Scientist: What surface does this antibody Fv cover on its target, the DUF4177 domain-containing protein from Kibdelosporangium?

Colleague: A patch of strands and nearby segments rich in arginine and lysine, beside a helix bearing acidic side chains and a valine. The structures and binding effects, however plausible, are computed rather than measured.

Scientist: The target sequence is: MTGYEFGMVTWSISRDKGTVNLAGTAERLCRGGVSDIVEVLTGLGHEGWDVAACTTGRDYLIWTMRRQL

The starting Fv is: VH: EVQLQQPGPVLVKPGASVRMSCKASGYTYTRYLMNWVKQSHGKSLEWIGIIKFRNGKTKYNQKFKGKATLTVDTSSSTAYMELNSLTSEDSAVYYCTRTAPIYILGEEGPYWGQGTSVTVSS VL: DVVLTQTPLSLPVNIGDQASISCKSTKSLSFLGYSNDLDWYLQKPGQSPQLLIYLASQRASGVPDRFSGSGSGTDFTLKISRVEAEDLGVYYCFQDEPPYTFGSGTKLEIK

Predicted structure:
């Protein structure tokens, strides 16, 4: 049976910062704008994380991350 | 591995200006932000301002507008702060500190320089 | 400007004691609806500040588990379960809504 672990990247463009919450890890604070978001997502991709979904709230961009176990 | 190198103590005269450096070394992510922080003897820390290495854009604590000027030289990975019109109230230790923009790429932080002690003698 | 008020200003302890330090903010430090962007720093004598806790409760890399942070909104606490000699120095809380501000500091010292 194939399983996934999940994470969440949430970022406020207006405040130039966001958080990364991955299964089994401490919440991390990241700072920067769009190009830094791209680098965060790219770095997660190099660690085997895929984007399962992307959505937006009032002030946020939200990515649901997943990695196959 | 990431280090922020600041010069040692300086003694300056009232009314003069001083320019101090903060040189980043080690493998680093080029999009980091450099903060400057003042600590007067026996007192708390005060944020002076922040500069983005990539484009030199700054934001200052209003208290230090006109007093401090932040610049960067990207070719040497060095940030600079200049303090003008020095008085005895400017005598302090000045730190540079870099917040890691991305913890997931293996960078840890924040990184702090060792501080530059500025003494303004009468 | 956000003001961070720490109590106590001085905290004499014996080695092995539990220590507790409070930080109160004039503005809520809630971020993204679930995070609280409040950091704790330790400045040992003669050294630059070092990060202990970020996002109110997350220990920075290499920080022993005897350090813990808690709180939300405007009220935050740093606890040291068993003080060691290397823990002595001045503790600062910090917030990064510009202009960034530090707390007034709490000096942890031997009785």
């Amino acid at each position: 049976m194939t399983g996934y672990e999940f994470g969440m990247v949430t970022w406020s463009i207006s405040r130039d910062k966001g958080t990364v919450n991955l299964a089994g890890t401490a919440e991390r604070l990241c700072r920067g704008g769009v190009s830094d978001i791209v680098e965060v997502l790219t770095g997660l991709g190099h660690e085997g994380w895929d984007v399962a979904a992307c959505t937006t709230g009032r002030d946020y961009l939200i990515w649901t991350m997943r990695r196959q176990l | 591995e990431v280090q922020l190198q600041q010069p040692g103590p300086v003694l300056v005269k009232p009314g003069a200006s001083v320019r101090m450096s903060c040189k980043a070394s080690g493998y680093t992510y080029t999009r980091y932000l450099m903060n400057w922080v003042k600590q007067s003897h026996g007192k708390s820390l005060e944020w002076i301002g922040i500069i983005k290495f990539r484009n030199g854009k700054t934001k200052y604590n209003q208290k230090f507008k006109g007093k401090a000027t932040l610049t960067v030289d990207t070719s040497s990975s060095t940030a600079y702060m200049e303090l003008n019109s020095l008085t005895s109230e400017d005598s302090a230790v000045y730190y540079c500190t870099r917040t890691a923009p991305i913890y997931i790429l293996g960078e840890e932080g924040p990184y702090w320089g060792q501080g530059t002690s500025v003494t303004v003698s009468s | 400007d956000v003001v961070l008020t720490q109590t106590p200003l001085s905290l004499p302890v014996n080695i092995g004691d539990q220590a507790s330090i409070s930080c109160k903010s004039t503005k809520s430090l809630s971020f993204l609806g679930y995070s609280n962007d409040l950091d704790w720093y330790l400045q040992k004598p003669g050294q630059s500040p070092q990060l202990l806790i970020y996002l109110a409760s997350q220990r920075a890399s290499g920080v022993p588990d005897r350090f813990s942070g808690s709180g939300s909104g405007t009220d935050f606490t740093l606890k040291i379960s068993r003080v060691e000699a290397e823990d002595l120095g001045v503790y600062y809380c910090f917030q990064d809504e510009p202009p960034y501000t530090f707390g007034s500091g709490t000096k942890l010292e031997i009785k």

Numbering is sequential along each chain. In the first step, are light D37S and D96K bad news for binding?

Colleague: Yes, very bad news, as predicted. Both aspartates form salt bridges with target Lys17, and light Asp96 also pairs with target Arg31. The variant has no reliable pose, plausibly because it removes those acids and brings lysine toward positive charges. The start remains our reference, the best design so far.

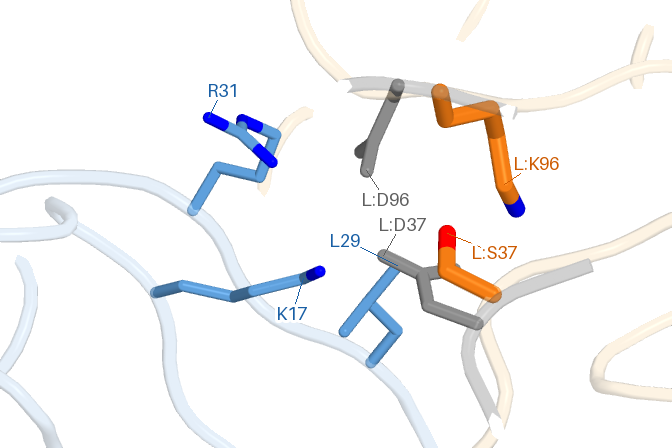
Light D96K and D37S near target Lys17, Leu29 and Arg31, with old side chains gray, new ones orange and target residues blue. These views use one predicted model apiece and draw its polar contacts as dashes; some don't hold up in repeat predictions, and the text doesn't count them.

Scientist: Would heavy Y103I and E107Q compromise the hold?

Colleague: Unlikely; the modelled hold stays about the same. Isoleucine keeps the tyrosine's packing against target Arg28 and adds Leu29, while glutamine gives up only a glancing contact with Arg28. Neither mutation is kept.

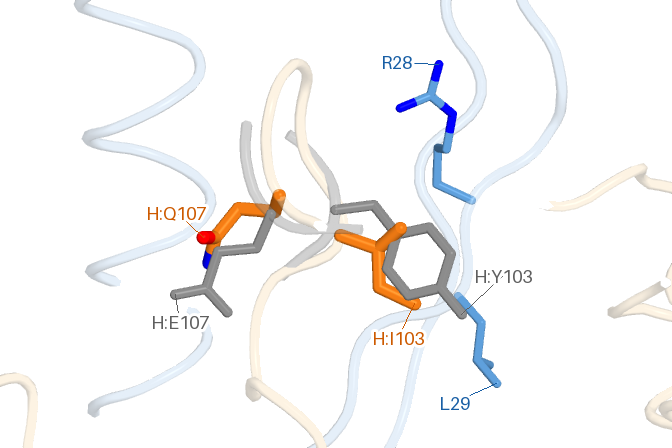
Heavy Y103I and E107Q near target Arg28 and Leu29.

Scientist: Is light L32I with D96S a downgrade?

Colleague: No, a predicted lateral move, so the reference stands. Isoleucine retains target Thr10 and Tyr60, loses Thr19 and adds a backbone hydrogen bond to Tyr60. Serine trades the salt bridges for a hydrogen bond to target Arg31, suggesting this acid is dispensable.

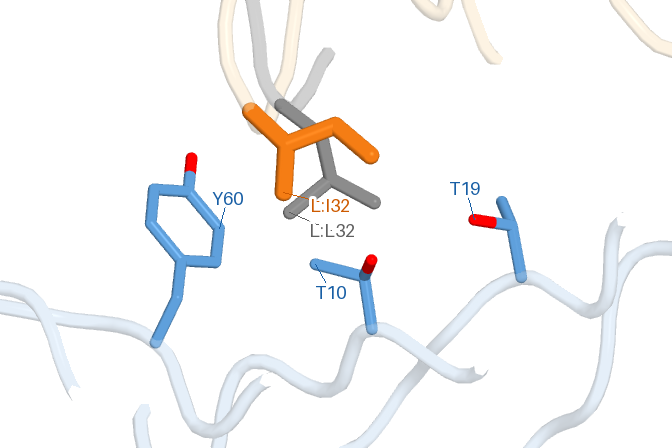
Light L32I near target Thr10, Thr19 and Tyr60.

Scientist: Do heavy R31N and P101F weaken binding?

Colleague: No, predicted binding strengthens greatly. In CDR-H3, proline only grazes target Cys30 and Arg31, whereas phenylalanine lies against the helix at Asp36, Glu39 and Val40, probably covering the valine and the acids' carbon stems. Asparagine replaces a salt bridge to target Glu39 with a hydrogen bond. The pose shifts, and heavy Lys52 now pairs with that glutamate. Both mutations enter the reference and share the credit.

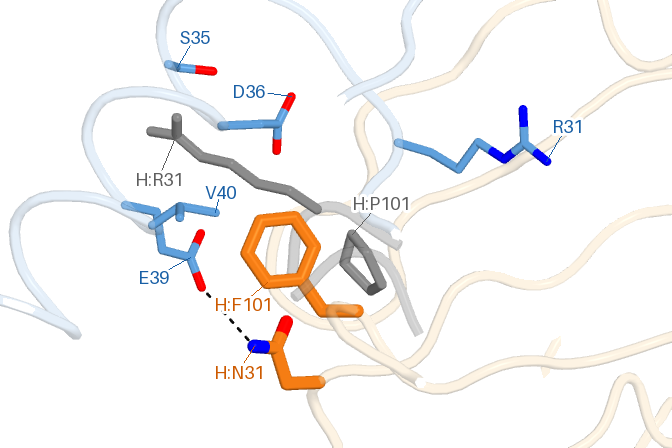
Heavy P101F and R31N near target Arg31, Ser35, Asp36, Glu39 and Val40.

Scientist: Are heavy R54K and light E97F bad news?

Colleague: No, the prediction is good news, and both are kept. Lysine preserves a salt bridge to target Glu39, and phenylalanine, like the glutamate, rests against target Arg15, where a ring could suit the flat cation. Heavy Lys57 also gains a salt bridge to target Asp36.

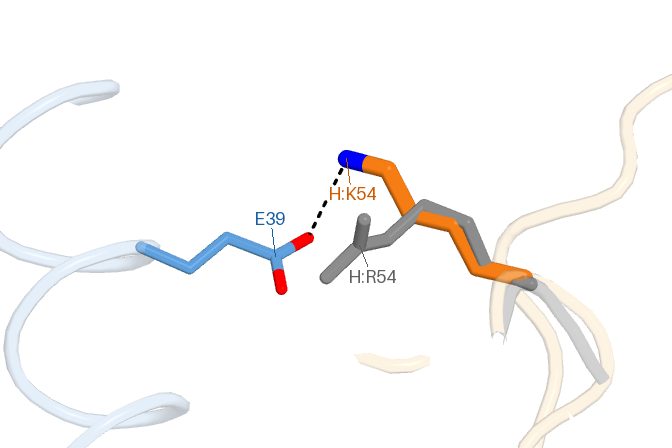
Heavy R54K near target Glu39.

Scientist: Would heavy F101K and Y103I, with light L55I and Y100Q, loosen the hold?

Colleague: Yes, severely, by the prediction. The reference has heavy Phe101 on the helix, both tyrosines hydrogen-bonded to target Arg31, and light Leu55 at the fringe. No dependable pose emerges afterward, so blame cannot be assigned.

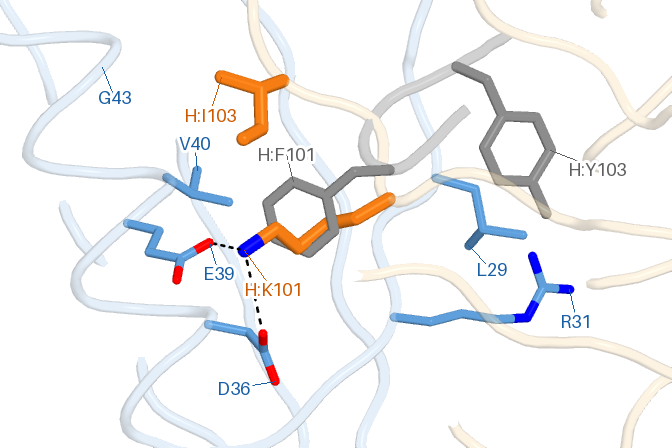
Heavy F101K and Y103I near target Leu29, Arg31, Asp36, Glu39 and Val40.

Scientist: Should heavy F101E with light F97Y count as a downgrade?

Colleague: Yes, a predicted downgrade. Glutamate makes a backbone hydrogen bond with target Arg31 but replaces the helix packing with a negative charge near Asp36 and Glu39, which probably repel it. Tyrosine still meets target Arg15.

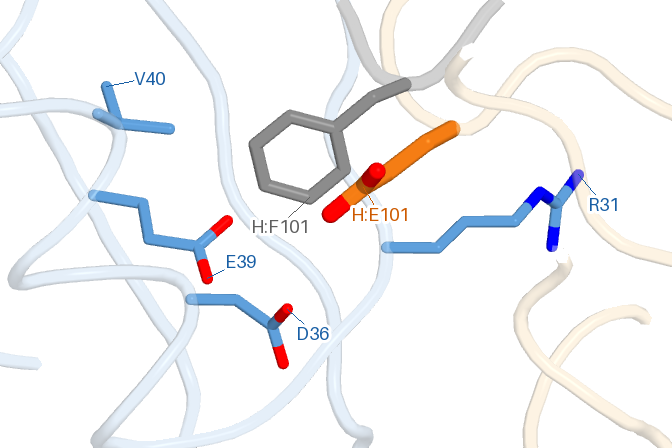
Heavy F101E near target Arg31, Asp36, Glu39 and Val40.

Scientist: Do light Y34E and L55M weaken binding?

Colleague: No, computed binding looks unaffected. By now both original residues only brush the target around Glu27. Methionine still does, and glutamate makes no lasting contact. The reference stays.

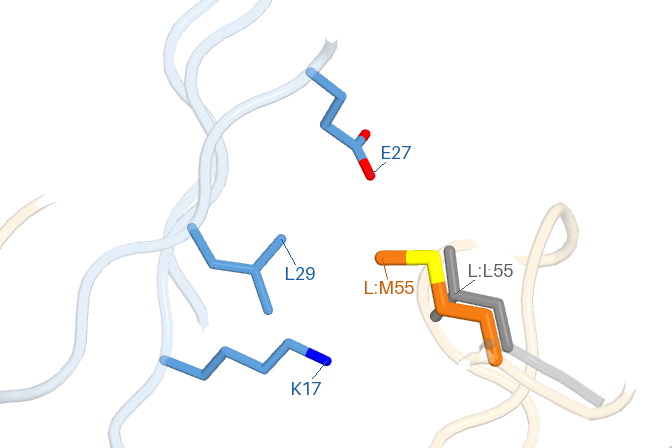
Light L55M near target Lys17, Glu27 and Leu29.

Scientist: Is heavy F101Y with light P98Q bad news?

Colleague: Yes, binding is expected to suffer. Tyrosine hydrogen-bonds to target Asp36 and Glu39 but leaves Val40, and heavy Lys52 and Lys57 lose their salt bridges. The hydroxyl may compete for those acids. Glutamine keeps the proline's contacts with target Arg15 and Asp16, adding a backbone bond to Ser14.

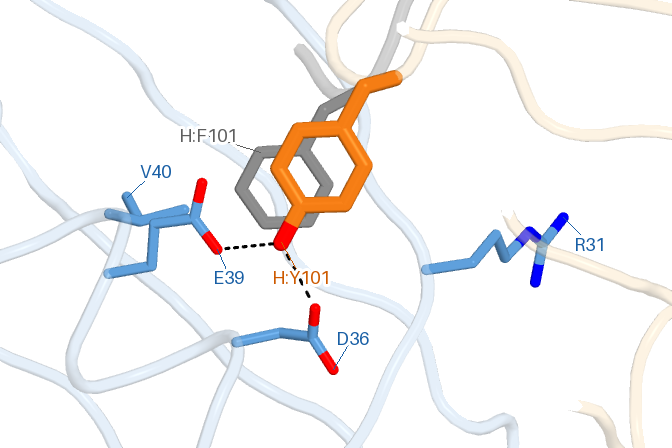
Heavy F101Y near target Arg31, Asp36, Glu39 and Val40.

Scientist: Would heavy K54R, F101H and L105F, with light F97W, compromise the hold?

Colleague: Yes, the modelled hold is far poorer. Histidine bonds to the backbone of target Arg31 but gives up the helix packing, and heavy Phe105 loses the leucine's contact with target Leu29. Arginine and tryptophan preserve their positions' contacts, so lost packing seems the likelier cause.

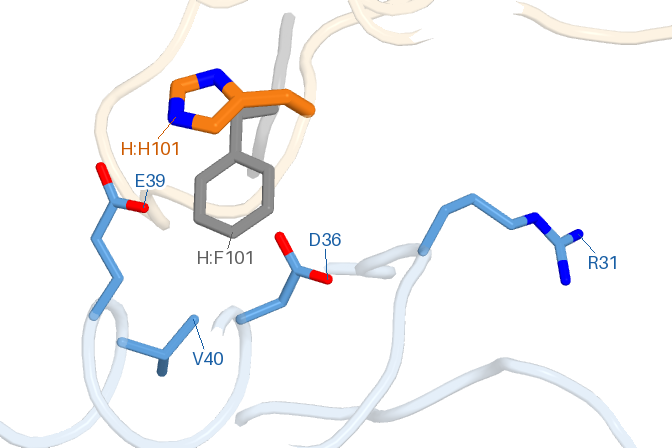
Heavy F101H near target Arg31, Asp36, Glu39 and Val40.

Scientist: Is heavy F101L with light Y100I a downgrade?

Colleague: Yes, a large one in the predictions. Leucine reaches target Asp36 and Glu39 but misses Val40, while isoleucine loses the tyrosine's hydrogen bond and packing with target Arg31. Either loss could matter.

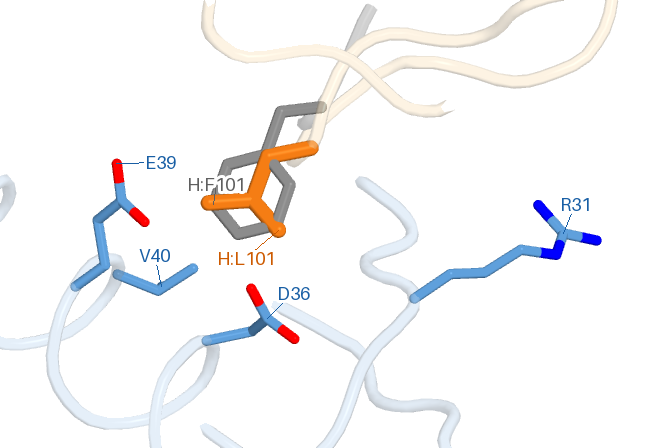
Heavy F101L near target Arg31, Asp36, Glu39 and Val40.

Scientist: Do heavy I104Y and light F97Q weaken binding?

Colleague: Yes, predicted binding falls sharply. Isoleucine fits against target Ala26 and Arg28, whereas tyrosine, perhaps too bulky, only skims Arg28. Glutamine stays against target Arg15, but light Ser28 and Leu29 lose their backbone hydrogen bonds to it.

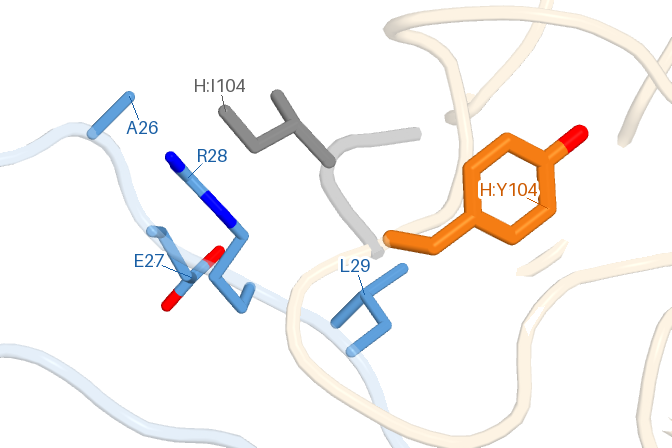
Heavy I104Y near target Ala26, Glu27, Arg28 and Leu29.

Scientist: Are heavy F101G and light Y34W bad news?

Colleague: Yes, computed binding worsens. Glycine makes a backbone bond with target Arg31 but has no side chain to cover the helix. Tryptophan, like tyrosine, hardly reaches target Glu27, so the missing phenyl ring is the likelier explanation.

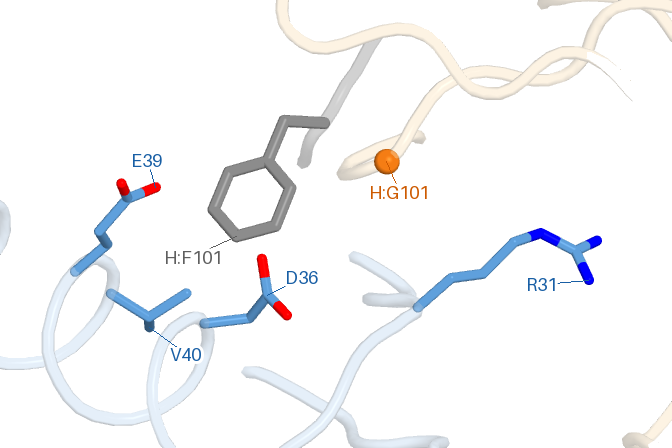
Heavy F101G near target Arg31, Asp36, Glu39 and Val40.

Scientist: Would light D37T and F97I loosen the hold?

Colleague: Unlikely; the predicted hold is similar, and neither is kept. Threonine exchanges salt bridges with target Arg15 and Lys17 for a hydrogen bond to Arg15. Isoleucine takes over the packing against that arginine, so a ring seems optional there.

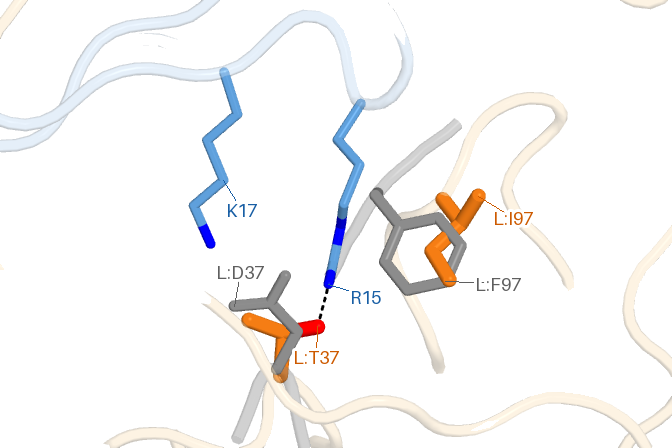
Light D37T and F97I near target Arg15 and Lys17.

Scientist: Is heavy L33F with light Y34V a downgrade?

Colleague: No, a predicted upgrade, and this step becomes the reference. Phenylalanine lies against target Arg31 as leucine does, perhaps offering the cation a better surface. Valine drops a marginal contact with target Glu27. Heavy Phe101 also gains a backbone bond with target Arg31, though neither mutation can claim sole credit.

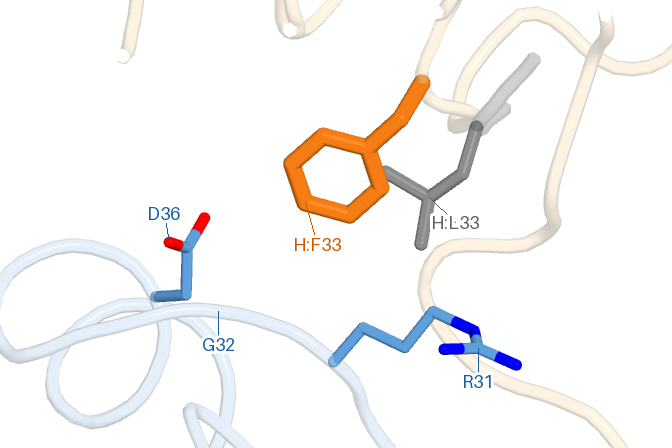
Heavy L33F near target Arg31, Gly32 and Asp36.

Scientist: Does heavy P110V, with light N36S, D37L and Q58I, weaken binding?

Colleague: No, modelled binding strengthens, and all are kept. Leucine replaces the salt bridges to target Arg15 and Lys17 with packing, presumably along their carbon stems. Valine newly grazes target Arg31, which gains contacts from heavy Thr99 and Ala100. Light positions 36 and 58 make no stable contact before or after, so contacts cannot explain any part they play.

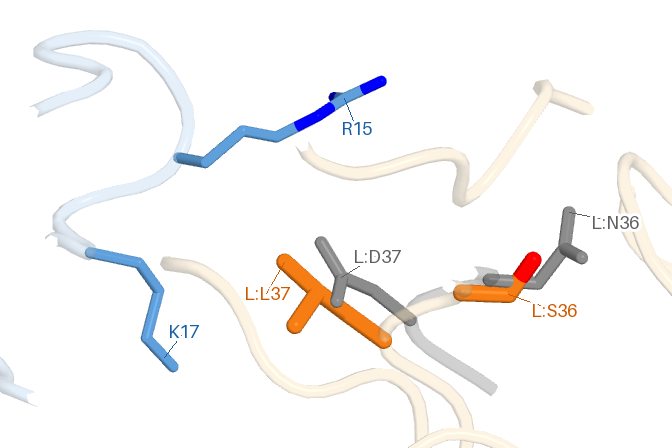
Light D37L and N36S near target Arg15 and Lys17.

Scientist: Which design is best overall?

Colleague: That one, predicted to be far better than the start, with a confidently modelled interface. It carries heavy R31N, L33F, R54K, P101F and P110V, and light Y34V, N36S, D37L, Q58I and E97F.

Its sequence is: VH: EVQLQQPGPVLVKPGASVRMSCKASGYTYTNYFMNWVKQSHGKSLEWIGIIKFKNGKTKYNQKFKGKATLTVDTSSSTAYMELNSLTSEDSAVYYCTRTAFIYILGEEGVYWGQGTSVTVSS VL: DVVLTQTPLSLPVNIGDQASISCKSTKSLSFLGVSSLLDWYLQKPGQSPQLLIYLASIRASGVPDRFSGSGSGTDFTLKISRVEAEDLGVYYCFQDFPPYTFGSGTKLEIK

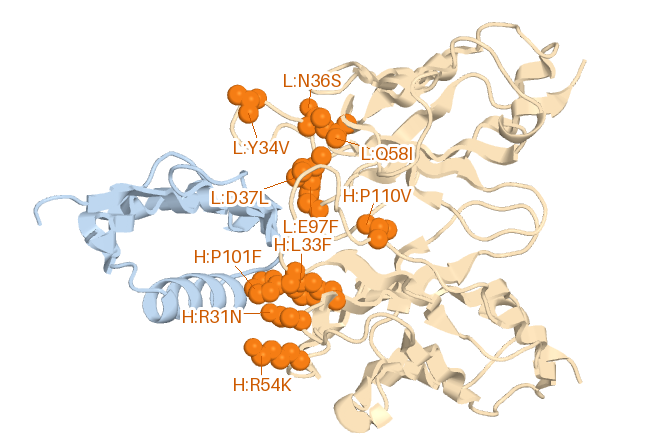
The whole final complex, with the target pale blue, the binder pale orange and side chains that differ from the start as orange spheres.

Scientist: What does this target want from a binder?

Colleague: Every step combines mutations, so individual preferences are inferred. The predictions favor phenylalanine at heavy 101, covering target Asp36, Glu39 and Val40, with lysines at heavy 52 and 54 pairing with the acids. They favor aliphatic residues at heavy 104 and 105, against target Arg28 and Leu29. Basic target residues appear to welcome nonpolar packing: heavy Phe33 meets target Arg31, while light Phe31, Leu37 and Phe97 gather around target Arg15 and Lys17.

They disfavor replacing heavy Phe101, since every variant doing so fares worse, even with tyrosine or leucine. Losing light Tyr100 also looks risky, as does placing lysine at light 96 while removing the acid at light 37.